A tyrosine juts from a cysteine-bearing loop of the target, a bacterial YgiT-type zinc finger protein, alongside a site formed by strands and a short helix. The starting minibinder lays its first helix across this site, with its second and third helices on the flanks.

Target sequence: MTREYSACYFCGGEVKEQRLAREIWWQGTLHLIEGVPVGVCQQCGQKVILPEVAKVIDKMLVGEVSPDHFVQVPAYQFRDVEPVS

Starting binder: NNNESQLQIYFETFQGALQEALEKAAKSRSRKEIRRKVRRVKRKSARKMRRLFRKGKLSFEEVAIIAKEAAKAILQ

Predicted structure:
Amino acid sequence: MTREYSACYFCGGEVKEQRLAREIWWQGTLHLIEGVPVGVCQQCGQKVILPEVAKVIDKMLVGEVSPDHFVQVPAYQFRDVEPVS
Amino acid sequence: NNNESQLQIYFETFQGALQEALEKAAKSRSRKEIRRKVRRVKRKSARKMRRLFRKGKLSFEEVAIIAKEAAKAILQ
Repeated sequence: MTREYSACYFCGGEVKEQRLAREIWWQGTLHLIEGVPVGVCQQCGQKVILPEVAKVIDKMLVGEVSPDHFVQVPAYQFRDVEPVS
Repeated sequence: NNNESQLQIYFETFQGALQEALEKAAKSRSRKEIRRKVRRVKRKSARKMRRLFRKGKLSFEEVAIIAKEAAKAILQ
């Protein structure tokens, strides 16, 4: 539940956990994982994903965990919408 | 491109695995000394991961191995 983070090994700043949504392209499919616990250095902004969290992400991406729901995503082909005269 | 989100997750995973490995092994060591070595080793590891990723050979398992090797190199 509560993870411990050491000081940032890059800059020495304090690392605090944030829950972030991640949009991950995995083998041609877009996955949305909400509430991922990510350590974020408060000084330099570096993000860390601890090994225990990475294992869960891996299971979700390979399909060992069923999605909670699906989202619809609008898709477009690029085109000029209004020409400039 | 759409592959950058996957590569970014791998970089963040490497950073977390490296942090965990160093914290377990480096309790008595100066953090300034470790940070200098981390900068050099992170660049080398990032180049390796980007290369493997372009070849389709990077996975969470390979990232963990690379992080362990990086920690070992920093602590020697």

All structures and effects here come from computational prediction, and none has been confirmed by experiment. Each design is made from, and compared with, the best so far, called the reference.

The first design changes I to L at position 9 and E to Q at position 20. Predicted binding improves, and both mutations enter the reference. In the binder's first helix, L9 keeps the contact with target I24 and trades target R22 and I49 for I57, while Q20 rests against target P51 as the glutamate did. Leucine may fit this hydrophobic patch better, but the two effects cannot be separated.

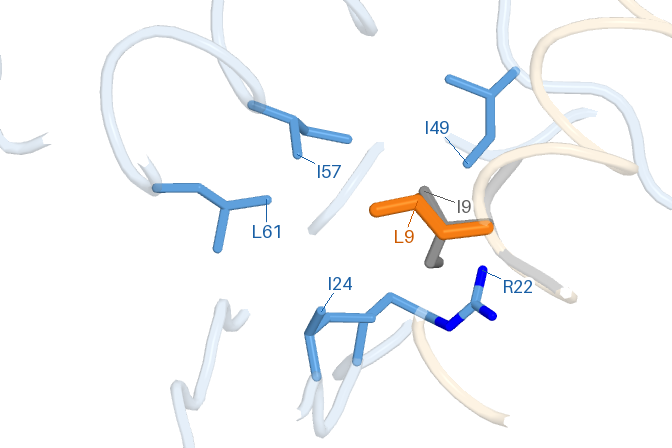
I to L at binder position 9, near target I24, I49 and I57, with the old side chain gray, the new one orange and target residues blue. These views use one predicted model apiece and draw its polar contacts as dashes; the text goes by what most predictions agree on, which may be fewer bonds.

The sequence containing N to L at position 2 and F to K at position 60 is predicted to bind far more loosely. Binder N2 only grazed target W25, and leucine finds no lasting partner. F60, in the binder's third helix, lay against target W26, D58 and L61; lysine forms a salt bridge with D58 but leaves the other two. A charge pair is probably poor compensation for that hydrophobic packing.

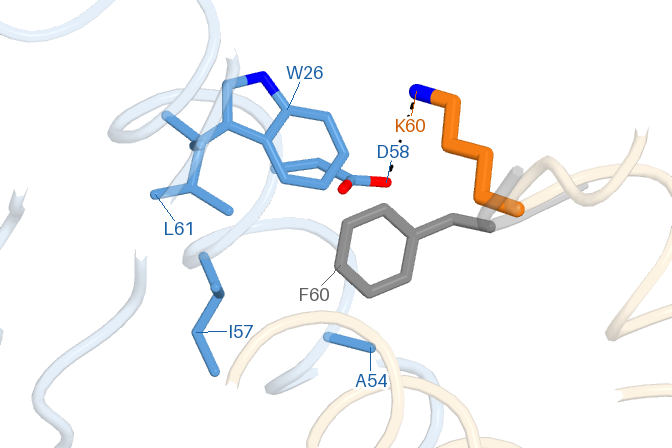
F to K at binder position 60, near target W26, D58 and L61.

Changing Q to F at position 19, L to Q at position 22 and F to H at position 60 appears to compromise predicted binding severely. Binder Q19 and L22 both leaned on target Y9, the loop tyrosine, so the design disturbs that region and the F60 patch at once. No reliable complex emerges, leaving the cause unresolved.

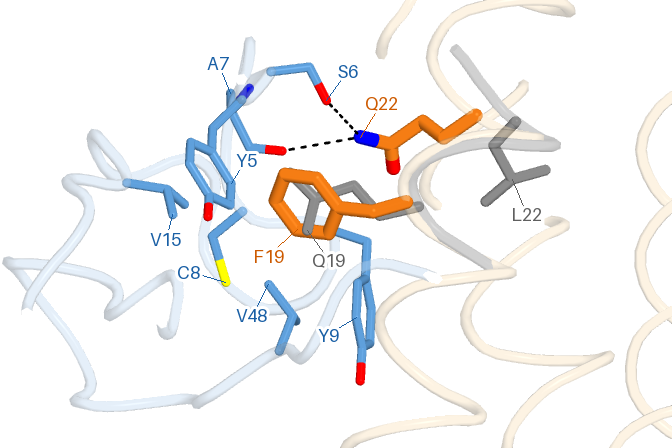
Q to F at binder position 19 and L to Q at position 22, near target S6 and Y9.

The variant with Q to L at position 15 and L to F at position 22 shows a large loss in computed affinity. Binder L15 still touches target Q46 and V48, but cannot make glutamine's hydrogen bond to the backbone of target K47. Binder F22 stays on target Y9, although binder E23 loses its hydrogen bond there. Either the missing polar group or the bulkier ring could be responsible.

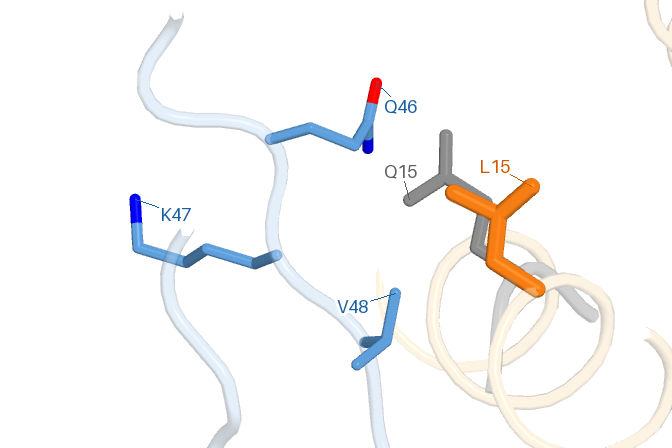
Q to L at binder position 15, near target Q46, K47 and V48.

With Y to W at position 10 and R to V at position 31, predicted affinity is essentially unaltered, and the reference stands. Binder W10 meets target W26 as the tyrosine did. V31, in a binder loop, gives up arginine's hydrogen bond to target Y9 but touches both Y9 and G12, suggesting that this bond is dispensable.

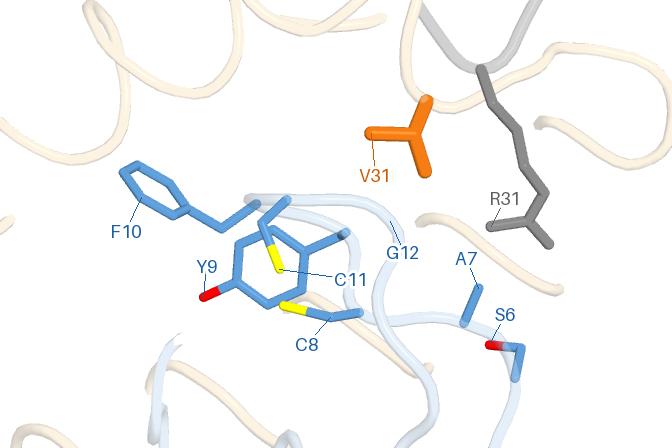
R to V at binder position 31, near target Y9 and G12.

For Q to N at position 19 and R to K at position 31, the predicted verdict is weaker binding. The shorter binder N19 still reaches target Y9, but K31 makes no persistent contact, and binder E23 loses its bond to the tyrosine. Unlike valine, lysine offers no packing in place of arginine's, which may contribute.

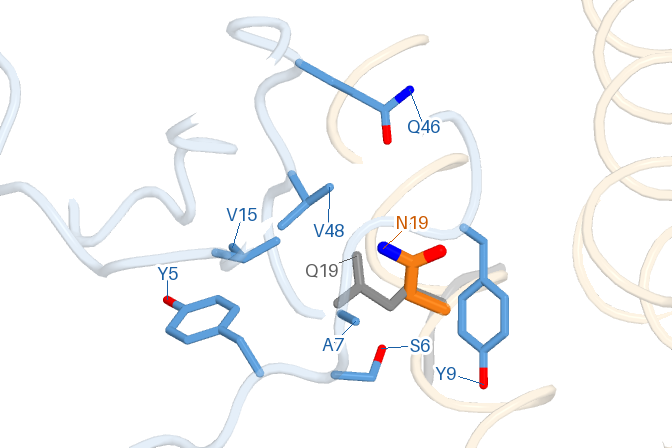
Q to N at binder position 19, near target S6 and Y9.

The design containing N to P at position 2 and Q to N at position 15 is predicted to bind about as tightly as the reference, and is not kept. Binder P2 sits clear of the target. N15 preserves the hydrogen bond to the target's K47 backbone and adds one to Q46, so a shorter amide seems able to do glutamine's job.

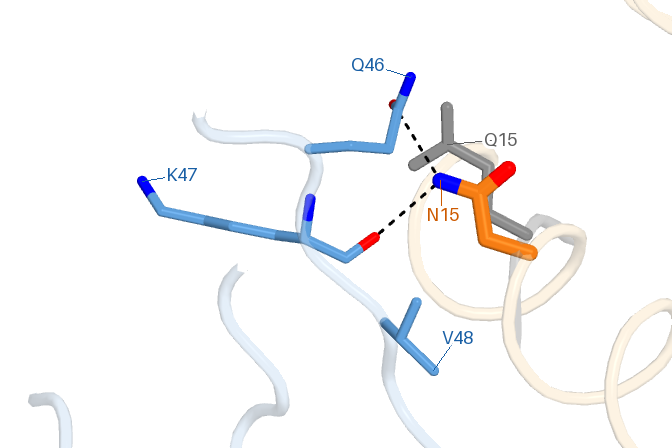
Q to N at binder position 15, near target Q46, K47 and V48.

Replacing T with W at position 13 and E with Q at position 23 appears to weaken modelled binding. Binder W13 meets target A54 just as threonine did, while Q23 touches target S6 and drops the bond to Y9. Binder L9 also shifts from target I57 to W26, and binder E61 approaches the like-charged target D58. The large indole may be displacing its neighbors.

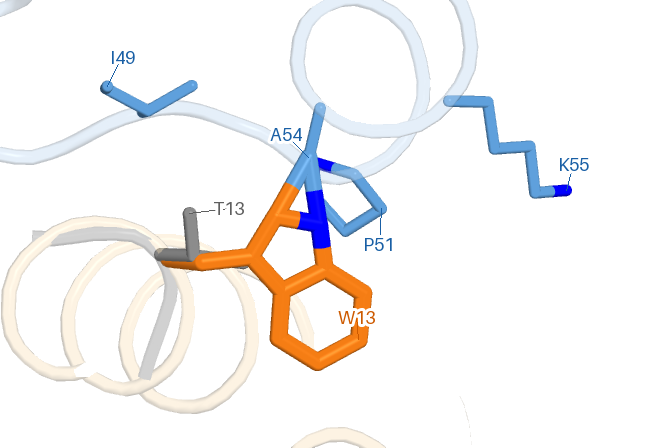
T to W at binder position 13, near target I49, P51 and A54.

The next variant carries E to A at position 12, Q to R at position 19 and R to Q at position 31, and suffers a large predicted loss in affinity. Binder A12 retains the backbone hydrogen bond with target I49 but forfeits the salt bridge to target R22. Binder Q31 scarcely reaches target Y9. R19 gains hydrogen bonds to target S6 and A7, which seem insufficient to offset these losses.

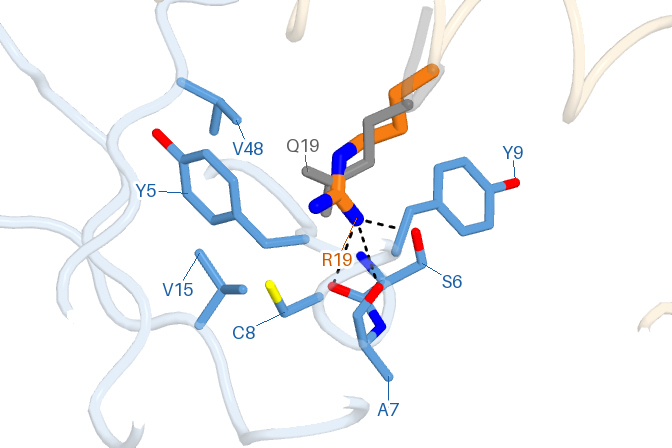
Q to R at binder position 19, near target S6, A7 and Y9.

With E to R at position 12 and A to P at position 17, predicted affinity is badly compromised, and the binder has no dependable placement. Both mutations are chemically suspect. Arginine would bring a positive charge to target R22, where glutamate paired with it, and proline would interrupt the binder's first helix beside target I49 and P51.

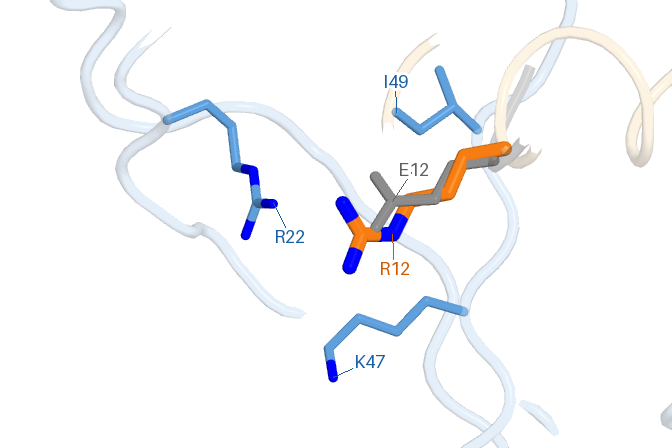
E to R at binder position 12, near target R22, K47 and I49.

For T to V at position 13 and Q to N at position 15, the computed verdict is improved binding, and this design becomes the reference. Binder V13 swaps a hydroxyl for a methyl group and touches target I49 as well as A54. N15 again bonds to target Q46 and the K47 backbone. Its earlier neutral showing hints that valine's hydrophobic fit matters, though neither mutation is tested alone.

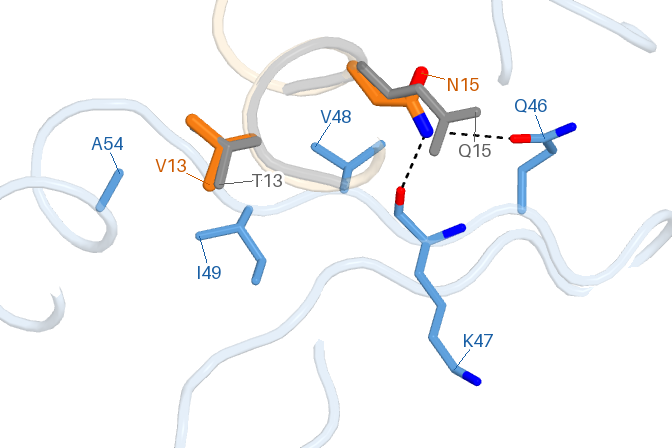
Q to N at binder position 15 and T to V at position 13, near target Q46, K47, I49 and A54.

The sequence containing G to A at position 16 and A to E at position 17 is expected to bind much more loosely, and yields no trustworthy complex. The original binder residues skim the target stretch from V48 to P51. There may be little room for an extra methyl group, or for a carboxylate against this nonpolar surface.

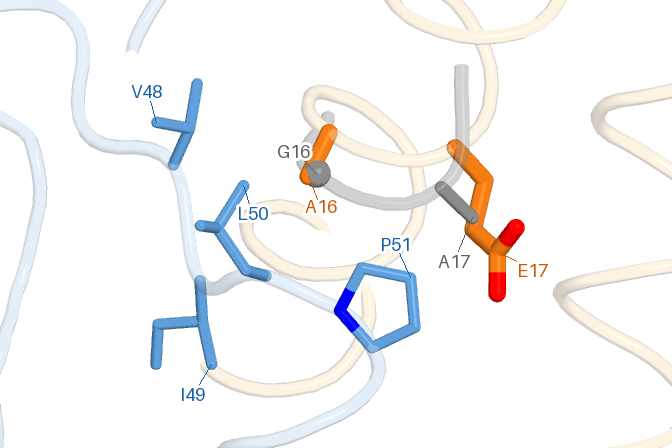
G to A at binder position 16 and A to E at position 17, near target V48, I49, L50 and P51.

Changing G to V at position 16 and V to A at position 38 appears to damage predicted binding heavily. The binder again cannot be placed with confidence. Valine adds branched bulk where the first helix passes close to the target, while alanine trims a side chain of the second helix that touched target Y9.

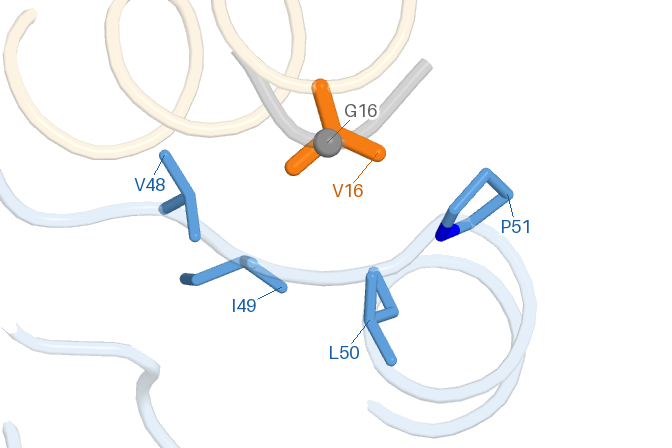
G to V at binder position 16, near target V48, I49, L50 and P51.

The variant with N to P at position 2 and V to A at position 38 shows no real change in predicted affinity, so the reference stays. Binder P2 contacts target W25 as asparagine did, and A38 still reaches target Y9, now joined by binder N15 and L18. Tolerance of A38 here points to V16 as the likely trouble in the previous design.

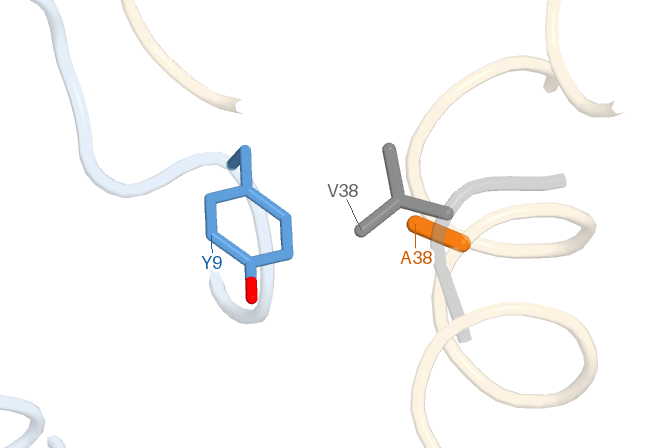
V to A at binder position 38, near target Y9.

With G to H at position 16 and K to R at position 42, modelled affinity falls sharply. Binder H16 presses on target V48 through P51, but binder V13 loses target A54 and Q20 loses P51, as though the ring props the helix away. In the binder's second helix, R42 touches target F10 instead of bonding to Q46 as lysine did, which may add to the cost.

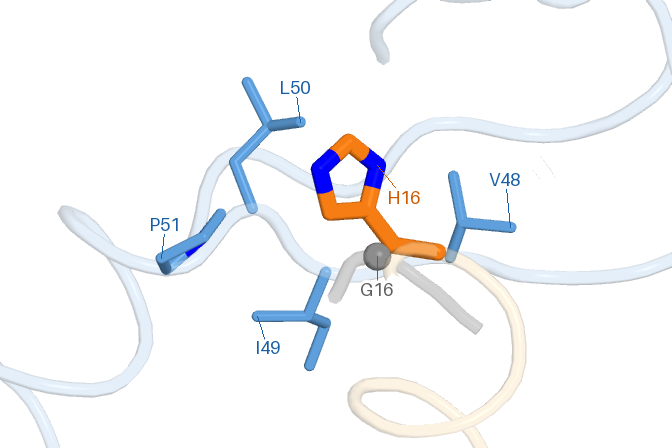
G to H at binder position 16, near target V48, I49, L50 and P51.

For L to M at position 18, E to A at position 23 and A to F at position 64, the predicted verdict is stronger binding, and all three are kept. Binder positions 18 and 64 previously had no stable partner. Now M18 reaches target Y9, and F64, in the third helix, covers target P51, A54 and K55. Binder A23 surrenders hydrogen bonds to target S6 and Y9. The added hydrophobic packing plausibly outweighs that loss, although individual contributions are unknown.

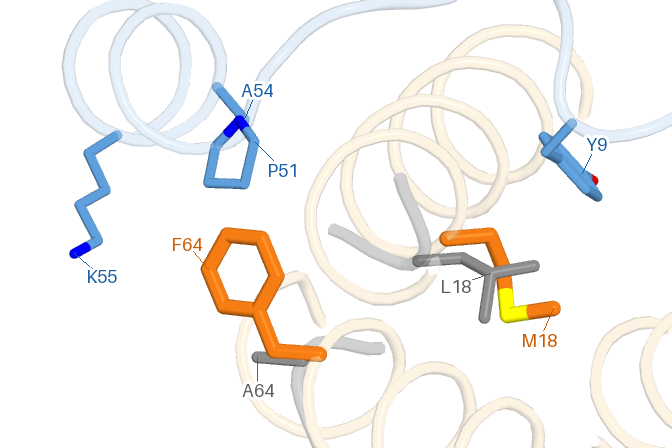
A to F at binder position 64 and L to M at position 18, near target Y9, P51, A54 and K55.

This design is the best overall, with a confidently modelled interface and predicted binding far stronger than the starting binder's. It carries the new residues L9, V13, N15, M18, Q20, A23 and F64.

Final binder: NNNESQLQLYFEVFNGAMQQALAKAAKSRSRKEIRRKVRRVKRKSARKMRRLFRKGKLSFEEVFIIAKEAAKAILQ

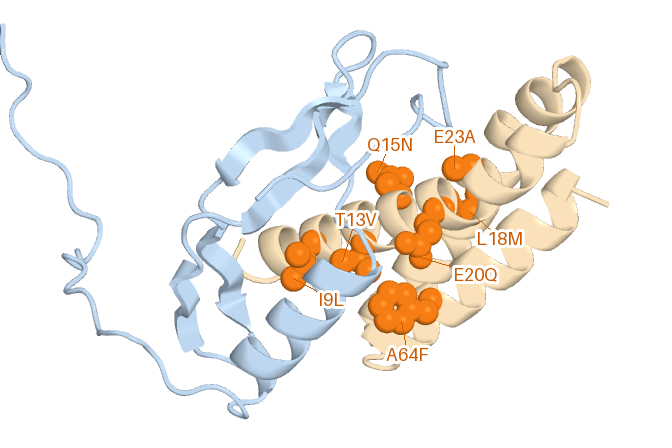
The whole final complex, with the target pale blue, the binder pale orange and side chains that differ from the start as orange spheres.

The predictions favor a binder that combines hydrophobic packing with well-placed polar groups, though every lesson rests on combined mutations. Binder positions 9 and 13 suit modest aliphatic residues, leucine facing target I24 and I57 and valine facing I49 and A54. Phenylalanines at binder positions 60 and 64 cover target W26 and the helix from P51 to L61. Binder position 12 favors glutamate opposite target R22, and position 15 an amide that bonds to the target's K47 backbone. Target Y9 is best surrounded by packing residues such as binder M18 and L22, whereas the hydrogen bonds from binder positions 23 and 31 appear expendable.

The same predictions favor keeping glycine at binder position 16, where the helix passes over target V48 to P51. They argue against any side chain there, proline or glutamate at 17, tryptophan at 13, loss of the negative charge at 12, leucine at 15, and polar or charged replacements at 60.